Student: The target is Cupin, from Bacillaceae, with this sequence: MKLLSFQVESGRLITDFGSDFVHQLVTRFEGEAAVSLVHLPPGGTIGMHEARVPQLMIVCCGSAEVCGSNSRFSSVKAGDAAFWTTGERHETISDEGMTALILESPVLKEQDFKL

The starting nanobody is: QVQLVESGGGLVQAGGSLRLSCAVSGRNAKNFTMGWFRQAPGKEREFVAGITWADGTSYVADSAKGRFTISRDNAKNSVYLQMDSLKPEDTALYYCAAARGSIDLKNFDEDLFVYWGQGTQVTVSS

Modelled complex:
């Protein structure tokens, strides 16, 4: 499991066209992808299972704890992400509730994401 | 805060039975893997039995297999260790412990158990 941050500190300030936003490129790729939302209620879980393809989970709101195959949990909040490779076992638990965006594609690689 | 409170220890004759209880408070136990560990005087702490709360999958260590049974009660937020055919070598301080999430009880690092009770003494006389 790789933990990623897309917090504002990791982005680039854009002022083009009179703008004042921070931009973060998550990834760029060509190929098939599935993009979905996961909504966990308070006390909800995504049970332990293997990733069928490389998977990026970006927390949009709320918070959760995530682990890989070693069952060691790390905290994630809005702007944080976790990446799992094919065959990696993983689990997500949310005491407070969470919404996350899930990006799944066979072509995603760990090195495609800036730290 | 998560608290684990053991009860049901005591003195029992060899061949007898005891039932240990562990009450879980502070969080919903559904997201835990529960374990019983024991430590005899002068020995290292050892795993006895565990249960994944979510699906009820259980595992009992070889030293207790066929004699001990682990179970859970969702309504009471509690875990039980039924100990039958007790032997003097079962004499130890028994700890209830909890890990976050679902772990492989056949192959795990003990330090995944981050919540620990105070322990309850089990003494088996010959």
């Amino acid at each position: 499991m790789k933990l990623l941050s897309f917090q504002v500190e990791s982005g680039r300030l854009i002022t083009d066209f009179g703008s004042d936003f921070v931009h973060q490129l998550v990834t760029r790729f060509e190929g098939e992808a599935a993009v979905s939302l996961v909504h966990l209620p308070p006390g909800g879980t995504i049970g332990m299972h293997e990733a069928r393809v490389p998977q990026l989970m970006i927390v949009c709101c709320g918070s959760a704890e995530v682990c890989g195959s070693n069952s060691r949990f790390s905290s994630v909040k809005a702007g944080d992400a976790a990446f799992w490779t094919t065959g990696e076992r993983h689990e997500t638990i949310s005491d407070e509730g969470m919404t996350a965006l899930i990006l799944e594609s066979p072509v995603l690689k760990e090195q495609d994401f800036k730290l | 805060q998560v608290q684990l409170v053991e009860s049901g220890g005591g003195l029992v004759q060899a061949g007898g039975s005891l039932r240990l209880s562990c009450a879980v408070s502070g969080r919903n136990a559904k997201n835990f893997t529960m374990g019983w560990f024991r430590q005899a005087p002068g020995k290292e702490r050892e795993f006895v039995a565990g249960i994944t709360w979510a699906d009820g999958t259980s595992y009992v260590a070889d030293s207790a297999k066929g004699r001990f049974t682990i179970s859970r009660d969702n309504a009471k937020n509690s875990v039980y260790l039924q100990m039958d055919s007790l032997k003097p070598e079962d004499t130890a301080l028994y700890y209830c412990a909890a890990a976050r999430g679902s772990i492989d009880l056949k192959n795990f690092d003990e330090d995944l158990f981050v919540y620990w009770g105070q322990g309850t003494q089990v003494t088996v006389s010959s």

Tutor: Every structure and binding outcome here comes from computation, not from experiment.

Student: Numbering each chain sequentially, what do Gly101→Arg, Ile103→Leu and Asp109→Pro do in the binder's CDR3 loop?

Tutor: Together they are predicted to impair binding. Neither design can be placed reliably on the target, so contacts can't explain why. The starting sequence remains the template, the best design so far, on which each step builds.

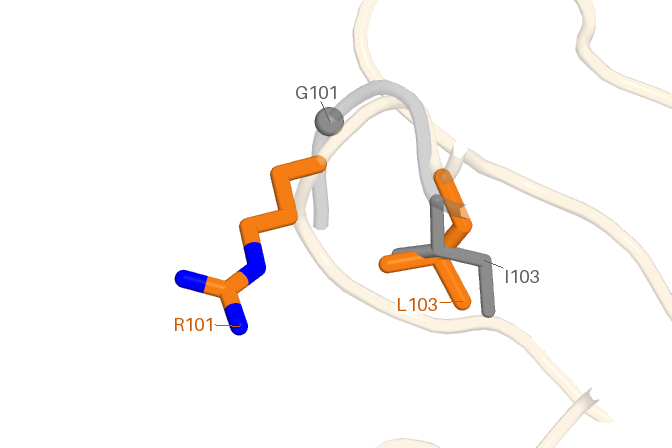
Gly101→Arg and Ile103→Leu, with the old binder laid onto the new pose: old side chains are gray, new ones orange, and target residues blue, though none is close enough to appear here. Only one of the repeated predictions is pictured each time, with dashes for its possible hydrogen bonds; the discussion ignores those that don't recur across predictions.

Student: What about Arg27→Trp in CDR1, with Gly101→Thr and Asp111→Ser in CDR3?

Tutor: That combination comes out behind in the prediction. Its position on the target is also uncertain, and no single mutation can be blamed. All three are dropped.

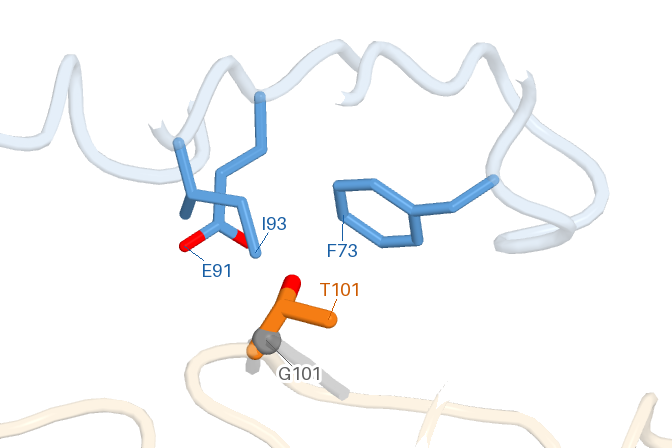
Gly101→Thr, with target Phe73, Glu91 and Ile93.

Student: And Leu112→Glu alone, in CDR3?

Tutor: It is a predicted loss, so leucine stays. A hydrophobic side chain becomes an acidic one, but there is no dependable binding geometry to interpret before or after.

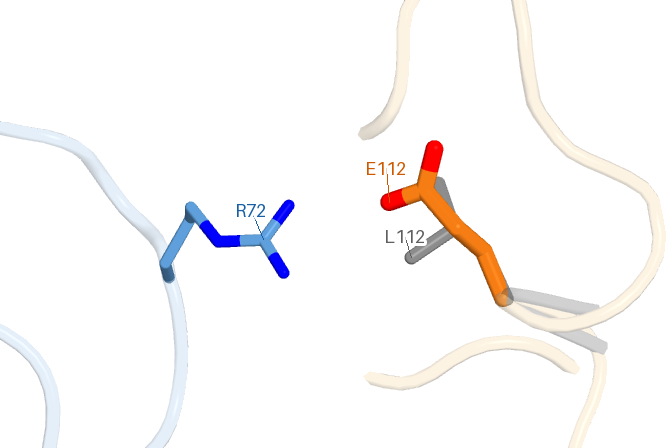
Leu112→Glu and target Arg72, with the old binder laid onto the new pose.

Student: How does Asn31→Gly in CDR1 fare?

Tutor: It is inferior by the score, and the template is unchanged. Glycine removes an amide and loosens the backbone, but with neither design settling convincingly on the target, the cause is unclear.

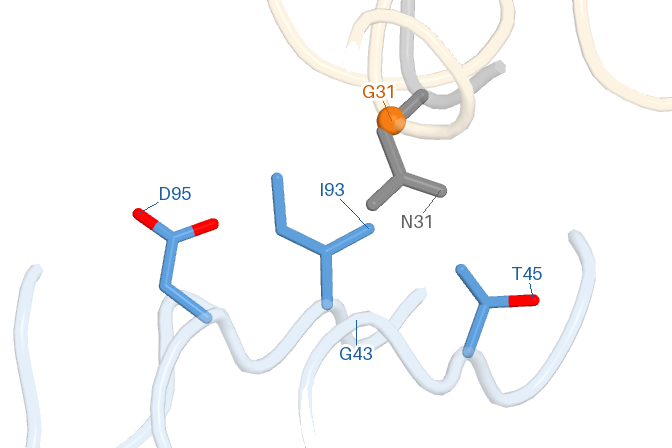
Asn31→Gly, with target Gly43, Thr45, Ile93 and Asp95.

Student: What happens with Arg27→Ser?

Tutor: This mutation is predicted to improve binding, and it enters the template. The binder now has a credible position on the target. Its Ser27 makes no lasting contact there, however, so a direct interaction doesn't account for the gain.

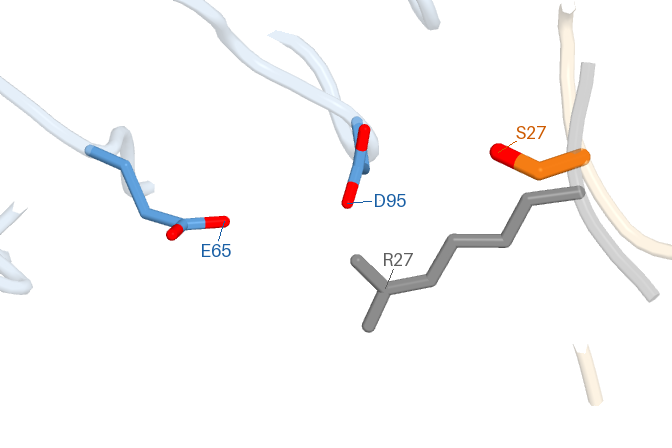
Arg27→Ser, with target Glu65 and Asp95.

Student: And Asn28→Tyr, next door?

Tutor: It comes out ahead in the prediction and is carried forward. The asparagine has no consistent partner, whereas the tyrosine rests against target Pro42, Gly43 and Asp95. Proline and glycine offer a surface that a flat ring can cover, which plausibly explains the benefit.

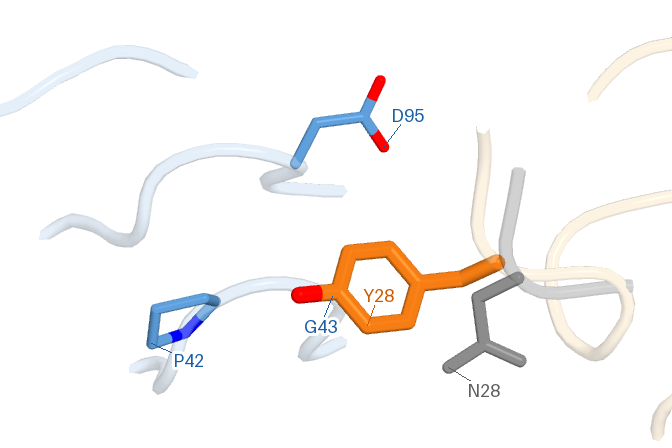
Asn28→Tyr, with target Pro42, Gly43 and Asp95.

Student: Suppose Tyr28→Asn is combined with Lys30→Arg in CDR1 and Phe108→Trp in CDR3?

Tutor: That is expected to be a much weaker binder, and the template stands. In the template, Tyr28 covers its patch, Lys30 hydrogen-bonds to the backbone of target Gly43, and Phe108 has no regular contact. The variant can't be placed with confidence. Losing the ring probably contributes, given the previous step, but the other mutations may matter too.

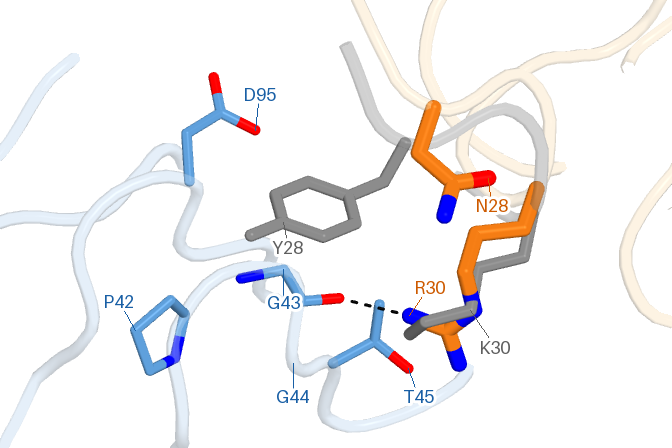
Lys30→Arg and Tyr28→Asn, with target Pro42, Gly43, Thr45 and Asp95.

Student: What about Tyr28→Trp and Lys30→His, together with Arg100→Phe and Leu112→Glu in CDR3?

Tutor: They bring a large predicted loss, and none is kept. Beyond its CDR1 contacts, the template uses Arg100 to form salt bridges with target Glu65 and Asp95 and to lie against target Phe73. Its Leu112 nestles against target Ser71 and Arg72. The variant has no reliable placement. Phenylalanine cannot make those salt bridges, but four simultaneous mutations leave the cause unresolved.

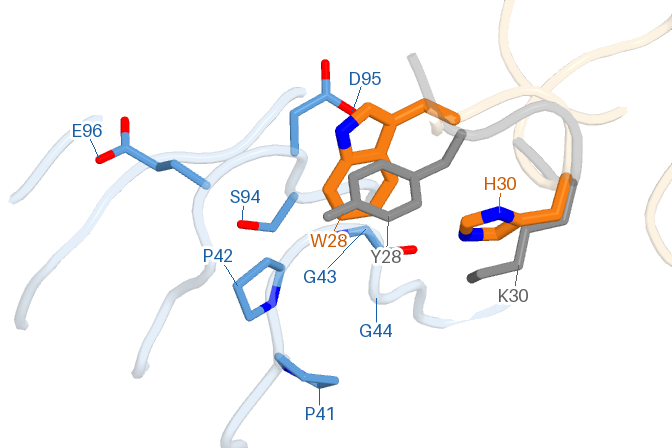
Tyr28→Trp and Lys30→His, laid onto the earlier design's pose, with target residues including Pro42, Gly43 and Asp95.

Student: The next step spans all three loops: Ser27→Arg and Ala29→Ile in CDR1, Thr52→Ile in CDR2, and Glu110→Leu in CDR3. What is the result?

Tutor: It is superior by the score and becomes the template. Binder Ser27 only grazes target Asp95, and the returning arginine has no stable contact. Nor do the other three positions, before or after, so the contacts leave this gain unexplained. It does show that serine at binder position 27 is dispensable in this setting.

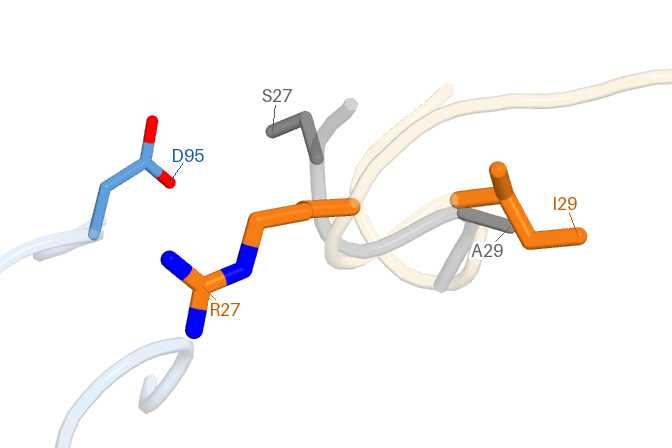
Ser27→Arg and Ala29→Ile, with target Asp95.

Student: What does Asn31→Arg do?

Tutor: It is predicted to impair binding greatly, so asparagine stays. Binder Asn31 hydrogen-bonds to the backbone of target Gly43 and sits against target Ile93. Arginine keeps the Ile93 contact but trades the hydrogen bond for a salt bridge with target Asp95. Meanwhile, binder Lys30 loses its own bond to Gly43, and binder Arg100 loses both Ile93 and Asp95. The new arginine may be competing with Arg100 for the same acid, so a new salt bridge has to be weighed against what it displaces.

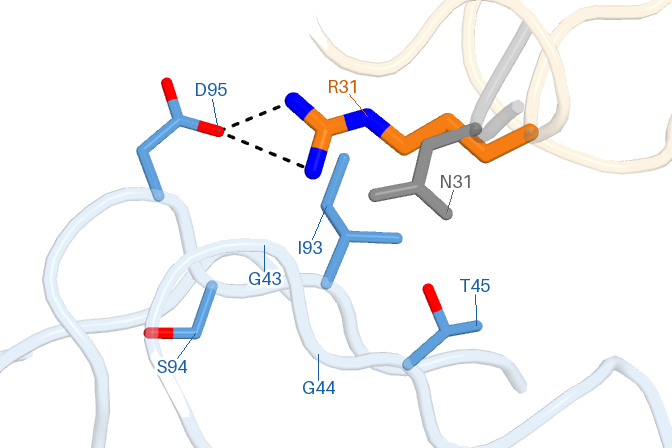
Asn31→Arg, with target Gly43, Thr45, Ile93 and Asp95.

Student: How about Arg100→Asn, Ser102→Val and Ile103→Ser, all in CDR3?

Tutor: They come out far behind in the prediction and are discarded. In the template, Arg100 pairs with the two target acids and leans on target Phe73 and Ile93. The backbone of binder Ser102 hydrogen-bonds to target Glu91, and binder Ile103 meets target Ser71. The variant finds no convincing fit. Lost charge, lost packing or a changed loop shape could each contribute.

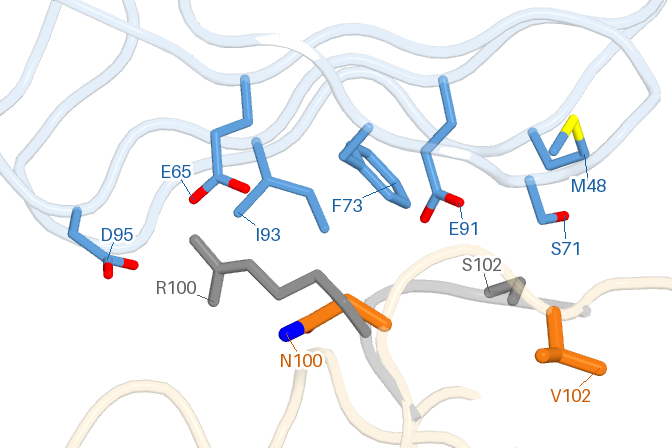
Arg100→Asn and Ser102→Val, laid onto the earlier design's pose, with target Glu65, Phe73, Glu91, Ile93 and Asp95.

Student: And Leu112→Ala by itself?

Tutor: The predicted loss is large, and the template keeps leucine. That side chain lies against Ser71 and Arg72 in a target loop, and with alanine the binder's whole placement becomes uncertain. Alanine is probably too short to fill the space. Even polar residues offer carbon atoms to pack against, especially along arginine's long stem.

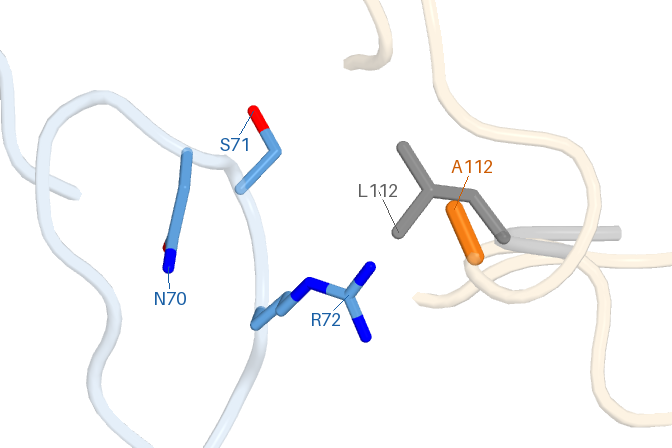
Leu112→Ala, with target Asn70, Ser71 and Arg72.

Student: What does Arg100→Thr do on its own?

Tutor: It is far inferior by the score and isn't kept. No trustworthy complex emerges, and this time the effect belongs to one position. Threonine is short and neutral, so it presumably can't replace the salt bridges to target Glu65 and Asp95 or the packing against target Phe73 and Ile93.

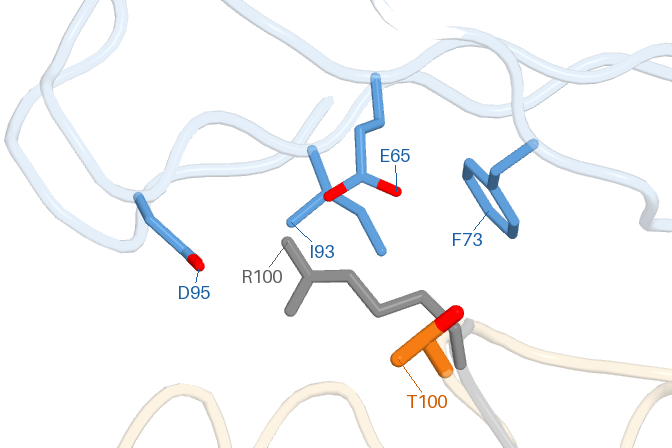
Arg100→Thr, laid onto the earlier design's pose, with target Glu65, Phe73, Ile93 and Asp95.

Student: And Arg100→Ser?

Tutor: This too is expected to be a much weaker binder, again without a clear position on the target. Serine lacks threonine's branch, so branching alone is unlikely to be the trouble. Both results suggest that arginine's reach and charge matter, and it stays.

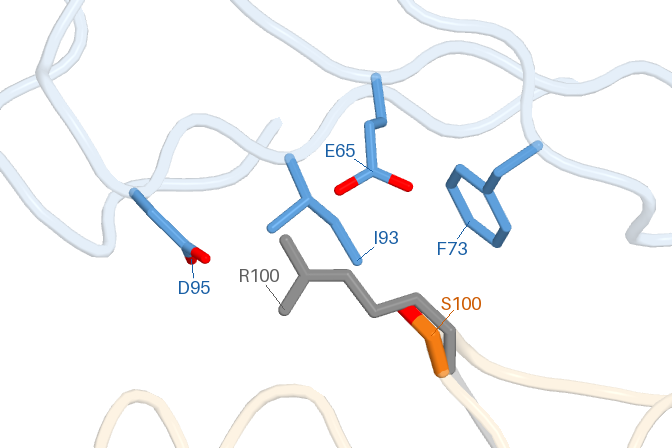
Arg100→Ser, laid onto the earlier design's pose, with target Glu65, Phe73, Ile93 and Asp95.

Student: What comes of Tyr28→Phe and Phe32→Tyr in CDR1, with Asp109→Glu in CDR3?

Tutor: A predicted gain, and all three join the template. Binder Phe28 covers target Pro42, Gly43 and Asp95 as tyrosine does, so the hydroxyl seems unnecessary. Neither ring at binder position 32 holds a contact. Binder Asp109 forms a salt bridge with target Arg72, while the glutamate only brushes it. These contacts offer no evident reason for the gain, and no one mutation can take the credit.

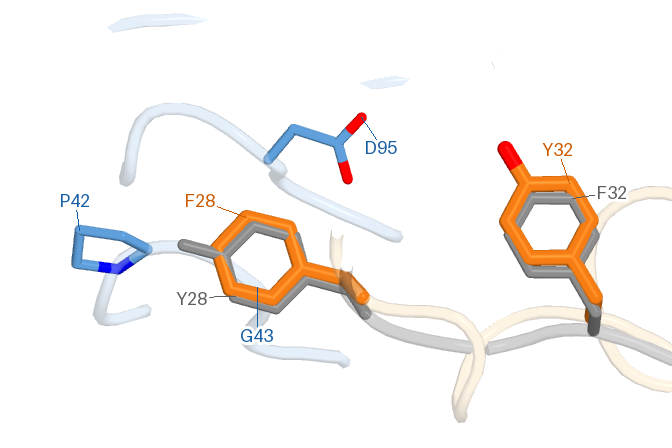
Tyr28→Phe and Phe32→Tyr, with target Pro42, Gly43 and Asp95.

Student: What about Asn31→Tyr with Gly101→Asn, Ser102→Lys and Leu112→Ile?

Tutor: That set is predicted to impair binding severely, so the template holds. It alters three binder residues with established partners: Asn31 with target Gly43 and Ile93, Ser102 with target Glu91, and Leu112 with target Ser71 and Arg72. Binder Gly101 also skims target Phe73, Glu91 and Ile93. Larger side chains might crowd the interface, but the variant's placement is too uncertain to tell.

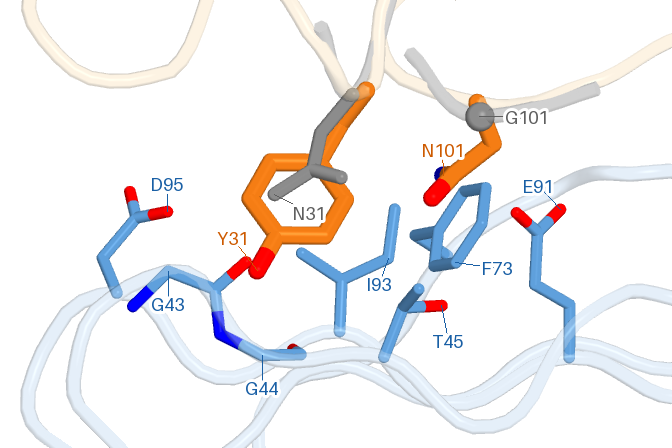
Asn31→Tyr and Gly101→Asn, laid onto the earlier design's pose, with target residues including Gly43, Phe73, Glu91 and Ile93.

Student: Which design is best overall?

Tutor: The template that takes in Tyr28→Phe, Phe32→Tyr and Asp109→Glu: QVQLVESGGGLVQAGGSLRLSCAVSGRFIKNYTMGWFRQAPGKEREFVAGIIWADGTSYVADSAKGRFTISRDNAKNSVYLQMDSLKPEDTALYYCAAARGSIDLKNFELDLFVYWGQGTQVTVSS

It comes out far ahead of the start in the prediction, though confidence in its modelled interface is only moderate. Its net mutations are Asn28→Phe, Ala29→Ile, Phe32→Tyr, Thr52→Ile, Asp109→Glu and Glu110→Leu.

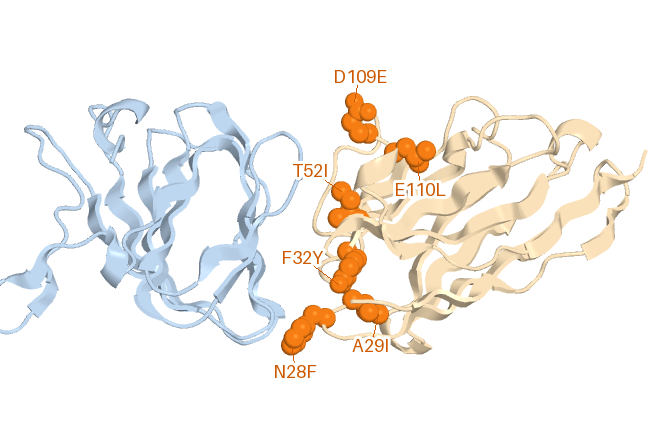
The whole final complex, with the target pale blue, the binder pale orange, and side chains that differ from the start as orange spheres.

Student: So what does this target want from a binder?

Tutor: The predictions favor an interface carried by CDR1 and CDR3. In CDR1, they favor a phenylalanine or tyrosine ring at position 28, over target Pro42, Gly43 and Asp95. Beside it, binder Lys30 and Asn31 supply hydrogen bonds to the backbone of target Gly43, and the compact asparagine also fits against target Ile93.

In CDR3, they favor the long, positive Arg100, which reaches target Glu65 and Asp95 while lying against target Phe73 and Ile93, and a leucine-sized hydrophobic side chain at 112 against target Ser71 and Arg72. Other modelled contacts are never tested singly: the backbone of binder Ser102 with target Glu91, binder Ile103 with target Ser71, and a salt bridge from binder Asp111 to target Arg72.

They disfavor short, neutral residues at binder position 100, alanine or glutamate at 112, and glycine or arginine at 31, where an added positive charge appears to disturb the pairing that Arg100 already makes.